# Nanobody edits against an Alphaproteobacteria glycosyl hydrolase

Target, a glycosyl hydrolase from Alphaproteobacteria (possibly a single domain): MPLPEDETINALVSAASLPTRLYAALPSGIWESQDAGVVWSQRSSASALAVAVHPTNADHVVAVTGNGLFESRDGGANWTALARA

Starting nanobody, numbered sequentially along the chain: QVQLVESGGGSVQAGGSLRLSCAASGSLSSIYVMGWFRQAPGKEREGVAALNTGTRSPYYADSVKGRFTVSLDNAKNTVYLQMNSLKPEDTALYYCAASELNLSNVDDPKNYQYWGQGTQVTVSA

All structures and binding outcomes here were computed, and none was measured.

## Trial 1: E100→F

In the binder's CDR3, E100 lay against target A46 and made backbone hydrogen bonds with target S45. Phenylalanine here was predicted to strengthen binding, and the variant became the template, the best design so far. F100 kept the backbone-to-backbone bond and rested on both S45 and A46, although binder N105 lost its hydrogen bond to target T80. An uncharged ring probably covered these small residues better than a carboxylate did.

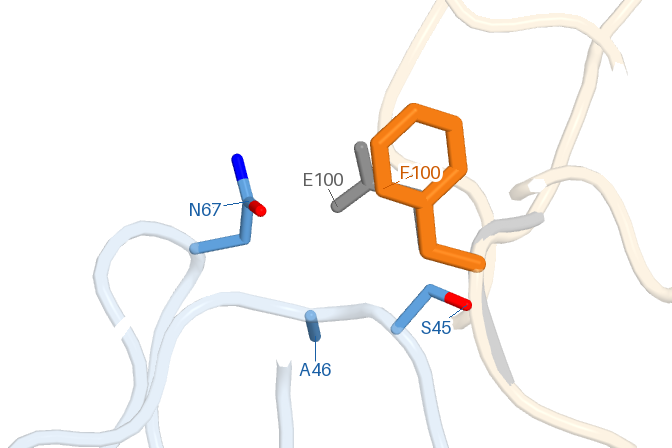
E100→F beside target S45, A46 and N67, with the old side chain gray, the new one orange and target residues blue. Dashes in these pictures mark polar contacts in a single prediction; a bond that most other predictions lack is treated as absent in the text.

## Trial 2: L101→Y

Binder L101 sat against target S44, A46, F70 and W79. The tyrosine variant was expected to be a much weaker binder. It could not be placed reliably on the target, so contacts offered no explanation, though a hydroxyl may be costly to bury in this largely nonpolar patch.

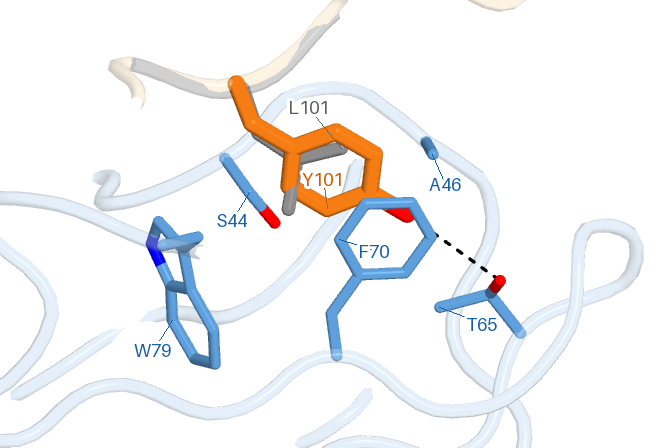
L101→Y with target S44, A46, T65, F70 and W79.

## Trial 3: L101→F

The same leucine, touching target S44, A46, F70 and W79, next became phenylalanine. This was expected to enhance affinity and was carried forward. F101 kept all those neighbors, and binder F100 gained a backbone hydrogen bond to S44. The ring likely fitted the aromatic F70 and W79 more fully than leucine had. Since tyrosine differs only by its hydroxyl, that group looked like the liability in trial 2.

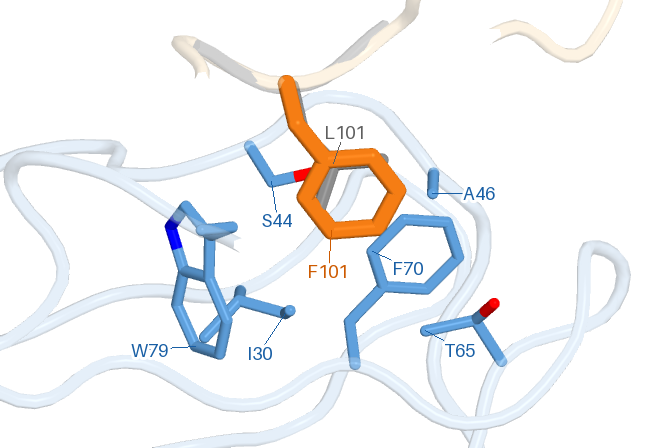
L101→F among target I30, S44, A46, T65, F70 and W79.

## Trial 4: F101→I

Isoleucine replaced the template's ring beside target S44, A46, F70 and W79. Predicted binding weakened sharply. I101 no longer reached A46, while binder F100 picked up target N67 but lost its side-chain contact with S45 and its bond to S44. Hydrophobicity alone was apparently insufficient, and branching next to the backbone may have been the wrong shape.

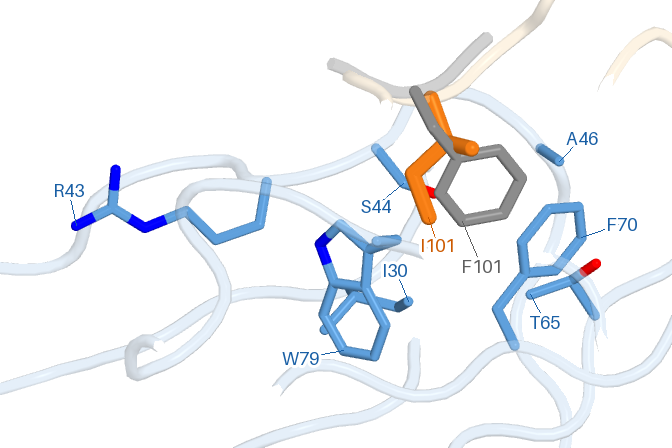
F101→I with target I30, R43, S44, A46, T65, F70 and W79.

## Trial 5: S30→I/F101→Y

Binder S30, in CDR1, had a backbone hydrogen bond to target S45, and F101 occupied the F70 and W79 patch. Together the edits were predicted to diminish binding greatly, and no dependable pose emerged. That matched the earlier tyrosine result, but the effect of I30 could not be separated.

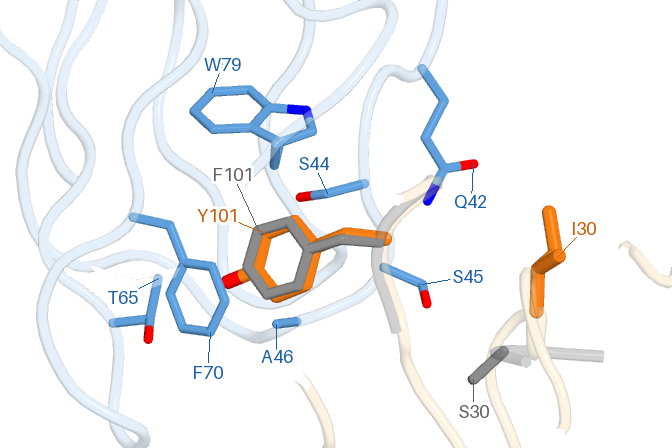
S30→I/F101→Y near target Q42, S44, S45, A46, T65, F70 and W79.

## Trial 6: L103→R

L103 in CDR3 only grazed target N78 and W79. Arginine was expected to reduce affinity severely. The modelled placement was too uncertain to show why, but leucine may have supported the loop's shape in a way that a long, charged side chain could not.

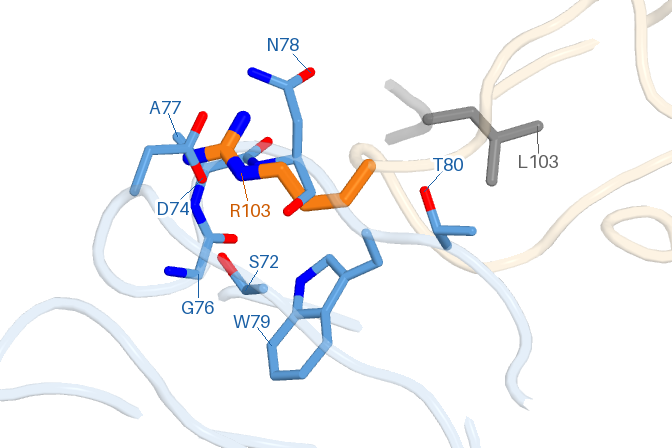
L103→R laid onto the template's pose, near target N78, W79 and T80.

## Trial 7: Y32→R/F101→Y

Y32 in CDR1 leaned on target S44 and S45, close to F101 in its aromatic patch. The double variant was expected to be a far weaker binder. R32 still touched S44 and hydrogen-bonded to S45. Y101 kept the phenylalanine's neighbors and added a hydrogen bond to target T65, while binder F100 lost its bond to S44. The new polar contacts evidently did not cover the cost, which could have come from either edit.

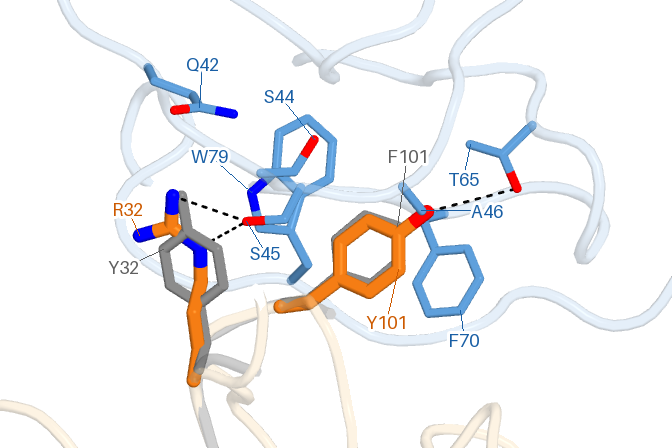
Y32→R/F101→Y with target S44, S45, T65, F70 and W79.

## Trial 8: N111→V

Binder N111 hydrogen-bonded to the backbone of target A81. Valine was predicted to weaken binding substantially. It made nonpolar contact with F70 and A81 but had no side-chain group to form that bond, suggesting that the polar link mattered more than extra packing.

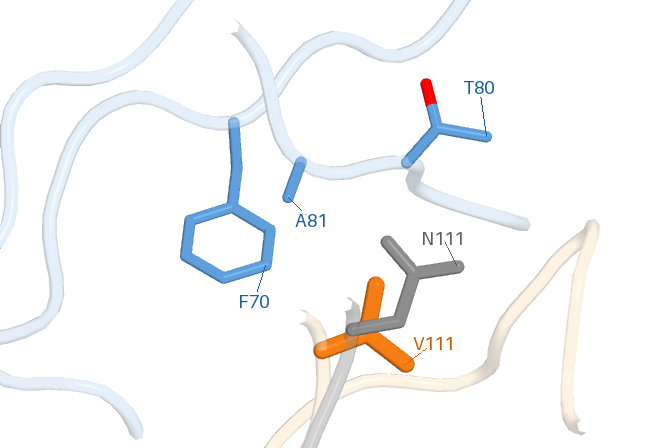
N111→V beside target F70, T80 and A81.

## Trial 9: S104→W/N105→Q

Binder S104 paired backbone to backbone with target W79, and N105 brushed T80. Expected affinity stayed about the same, so the template was retained. W104 preserved the pairing and spread over target D74, N78 and W79, while Q105 made no lasting contact. Position 104 seemed to have room for bulk, but the added surface brought no net benefit in this pair.

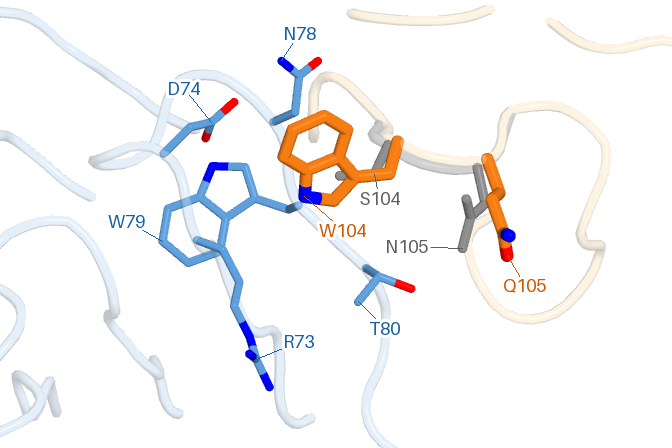
S104→W/N105→Q with target R73, D74, N78, W79 and T80.

## Trial 10: F101→I/N102→D

F101 lay in the target's aromatic patch, and binder N102 shared a backbone hydrogen bond with W79. A large drop in affinity was predicted for this pair, with no trustworthy pose. Isoleucine had already fared poorly alone, so the result said little about aspartate.

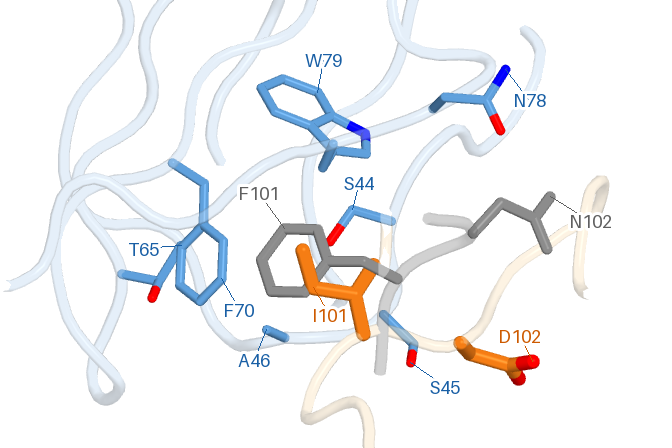
F101→I/N102→D near target S44, A46, F70, N78 and W79.

## Trial 11: S104→T/Y114→G

S104 was backbone-bonded to target W79, whereas Y114, at the end of CDR3, had no persistent target contact. These edits were predicted to boost binding, and both entered the template. T104 kept the bond, G114 remained away from the target, and binder F100 gained contact with target N67. Threonine may have favored an extended backbone, or glycine may have let the loop settle differently. Neither was tested alone.

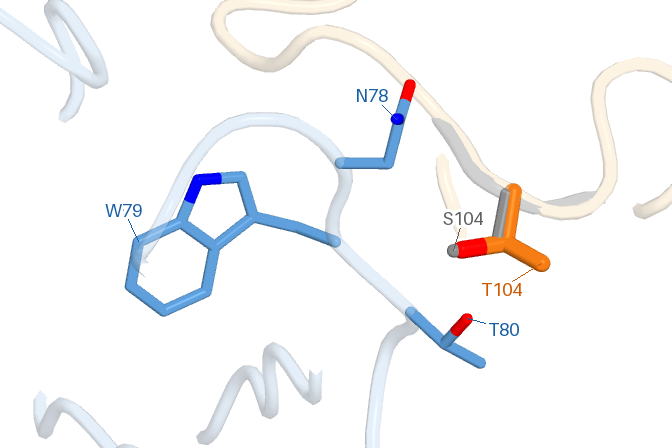
S104→T beside target N78, W79 and T80.

## Trial 12: S30→T/F101→M

Binder S30 had its backbone bond to target S45, and F101 touched S44, A46, F70 and W79. The variant was expected to be a weaker binder than the template. T30 kept its bond, but M101 lost A46, as isoleucine had. Binder F100 gained a backbone bond to S45, N102 touched N78 and T104 bonded to T80, without making up the difference. Losing the rigid ring was a plausible cause, though T30 may have contributed.

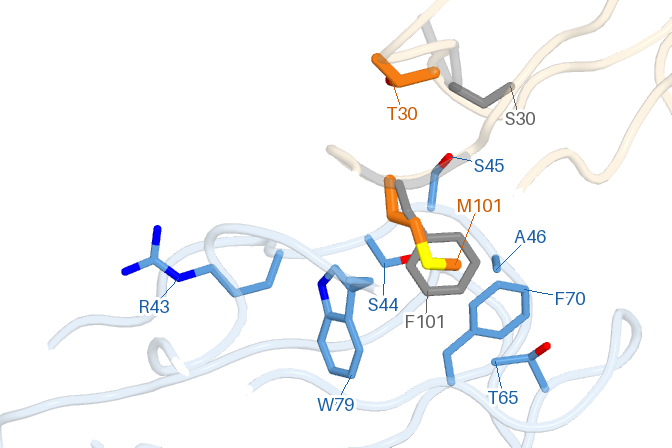
S30→T/F101→M with target S44, S45, A46, F70 and W79.

## Trial 13: Q113→H

Q113 in CDR3 rested against target N67. With histidine, a steep reduction in affinity was expected. H113 touched both N67 and F70, while binder F100 lost its side-chain contact with S45. The ring may have crowded the site and shifted the loop.

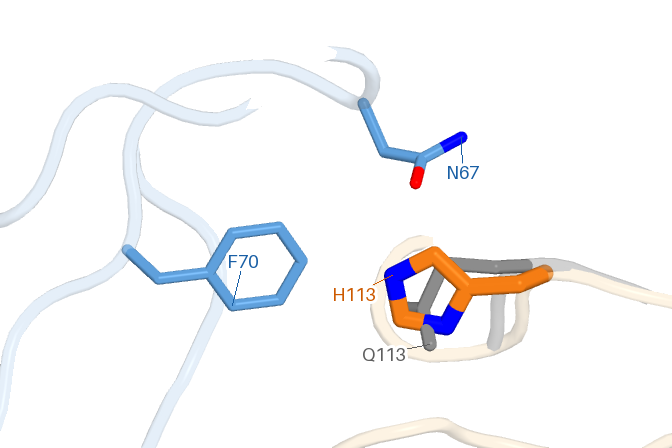
Q113→H beside target N67 and F70.

## Trial 14: Y32→S/N111→R

Binder Y32 covered target S44 and S45, and N111 bonded to the A81 backbone. Changing both was predicted to diminish binding markedly, and the binder's position became uncertain. Each edit replaced a side chain that had engaged the target, so either could have been responsible.

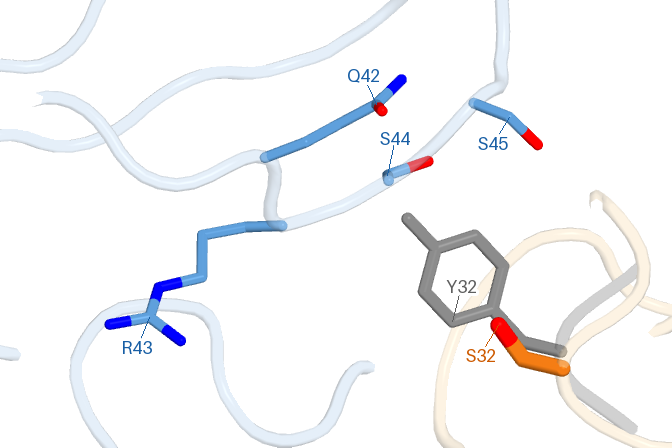
Y32→S laid onto the template's pose, near target Q42, R43, S44 and S45.

## Trial 15: L103→V/N105→R

Binder L103 made only glancing contact with target N78 and W79, as did N105 with T80. This combination was expected to be a much weaker binder. V103 just reached W79, and R105 found no stable partner. Binder T104 gained a hydrogen bond to T80, and F100 lost N67. These small shifts did not explain so large a loss, though a structural role for L103 would fit both this trial and trial 6.

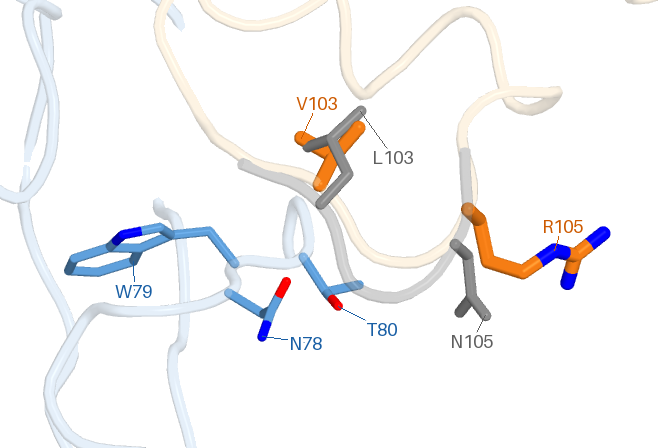
L103→V/N105→R with target N78, W79 and T80.

## Trial 16: Q113→A

The glutamine beside target N67 was shortened to alanine. Predicted binding was essentially unchanged, and the template kept Q113. A113 still touched N67, and binder F101 gained contact with target I30. The amide therefore seemed dispensable, and histidine's cost more likely came from its ring than from the loss of glutamine.

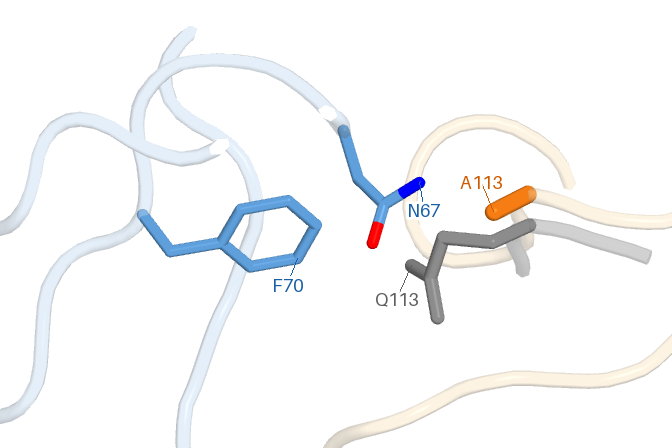
Q113→A beside target N67 and F70.

## Trial 17: F100→R

Binder F100 lay across target S45, A46 and N67, with backbone bonds to S44 and S45. Arginine was expected to leave affinity about where it was and was not adopted. R100 kept those bonds and the packing against S45 and A46, lost N67, and added a hydrogen bond to S45. A ring was apparently optional here. Both residues covered S45 and lacked glutamate's negative charge, either of which could explain the gain in trial 1.

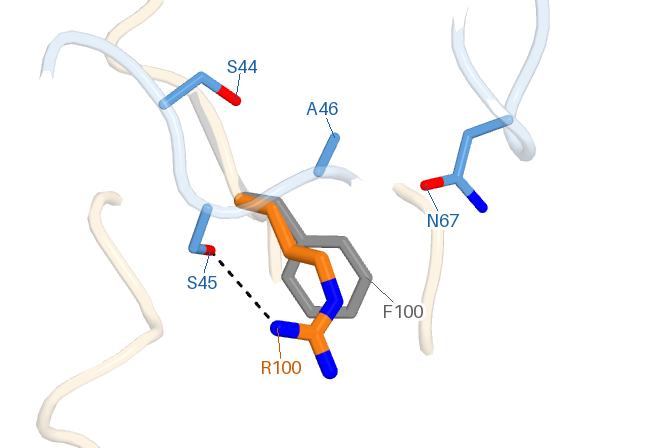
F100→R with target S44, S45, A46 and N67.

## The final design

The best design overall came from trial 11 and carried E100→F/L101→F/S104→T/Y114→G. It was expected to be a far stronger binder than the starting nanobody, and its interface was modelled with confidence.

Final sequence: QVQLVESGGGSVQAGGSLRLSCAASGSLSSIYVMGWFRQAPGKEREGVAALNTGTRSPYYADSVKGRFTVSLDNAKNTVYLQMNSLKPEDTALYYCAASFFNLTNVDDPKNYQGWGQGTQVTVSA

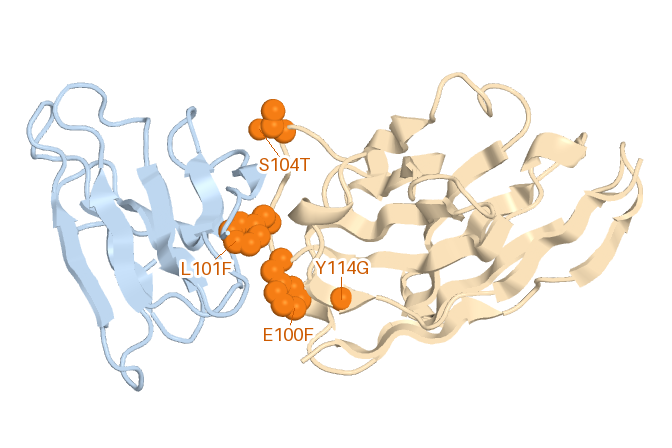
The final complex, with the target pale blue, the binder pale orange and the side chains that differ from the start as orange spheres.

## What this target wants from a binder

The predictions favored an interface carried mostly by CDR3, with phenylalanine at binder position 101 against target S44, A46, F70 and W79. Leucine was second best there, while every variant with tyrosine, isoleucine or methionine lost ground. At 100, phenylalanine and arginine served about equally in covering S45 and A46, and glutamate was less favorable.

Around that core, the favored design had backbone hydrogen bonds from binder 100 to target S44 and S45 and from 102 and 104 to W79, plus the bond from N111 to A81. T104 and G114 were supported only as a pair. Binder S30 and Y32 held the S44 and S45 edge, though neither was edited alone. Position 113 accepted glutamine or alanine.

The predictions argued against histidine at 113, valine at 111 and replacing L103, despite its marginal contact. Extra contacts did not reliably raise predicted affinity, especially when existing ones were lost in exchange.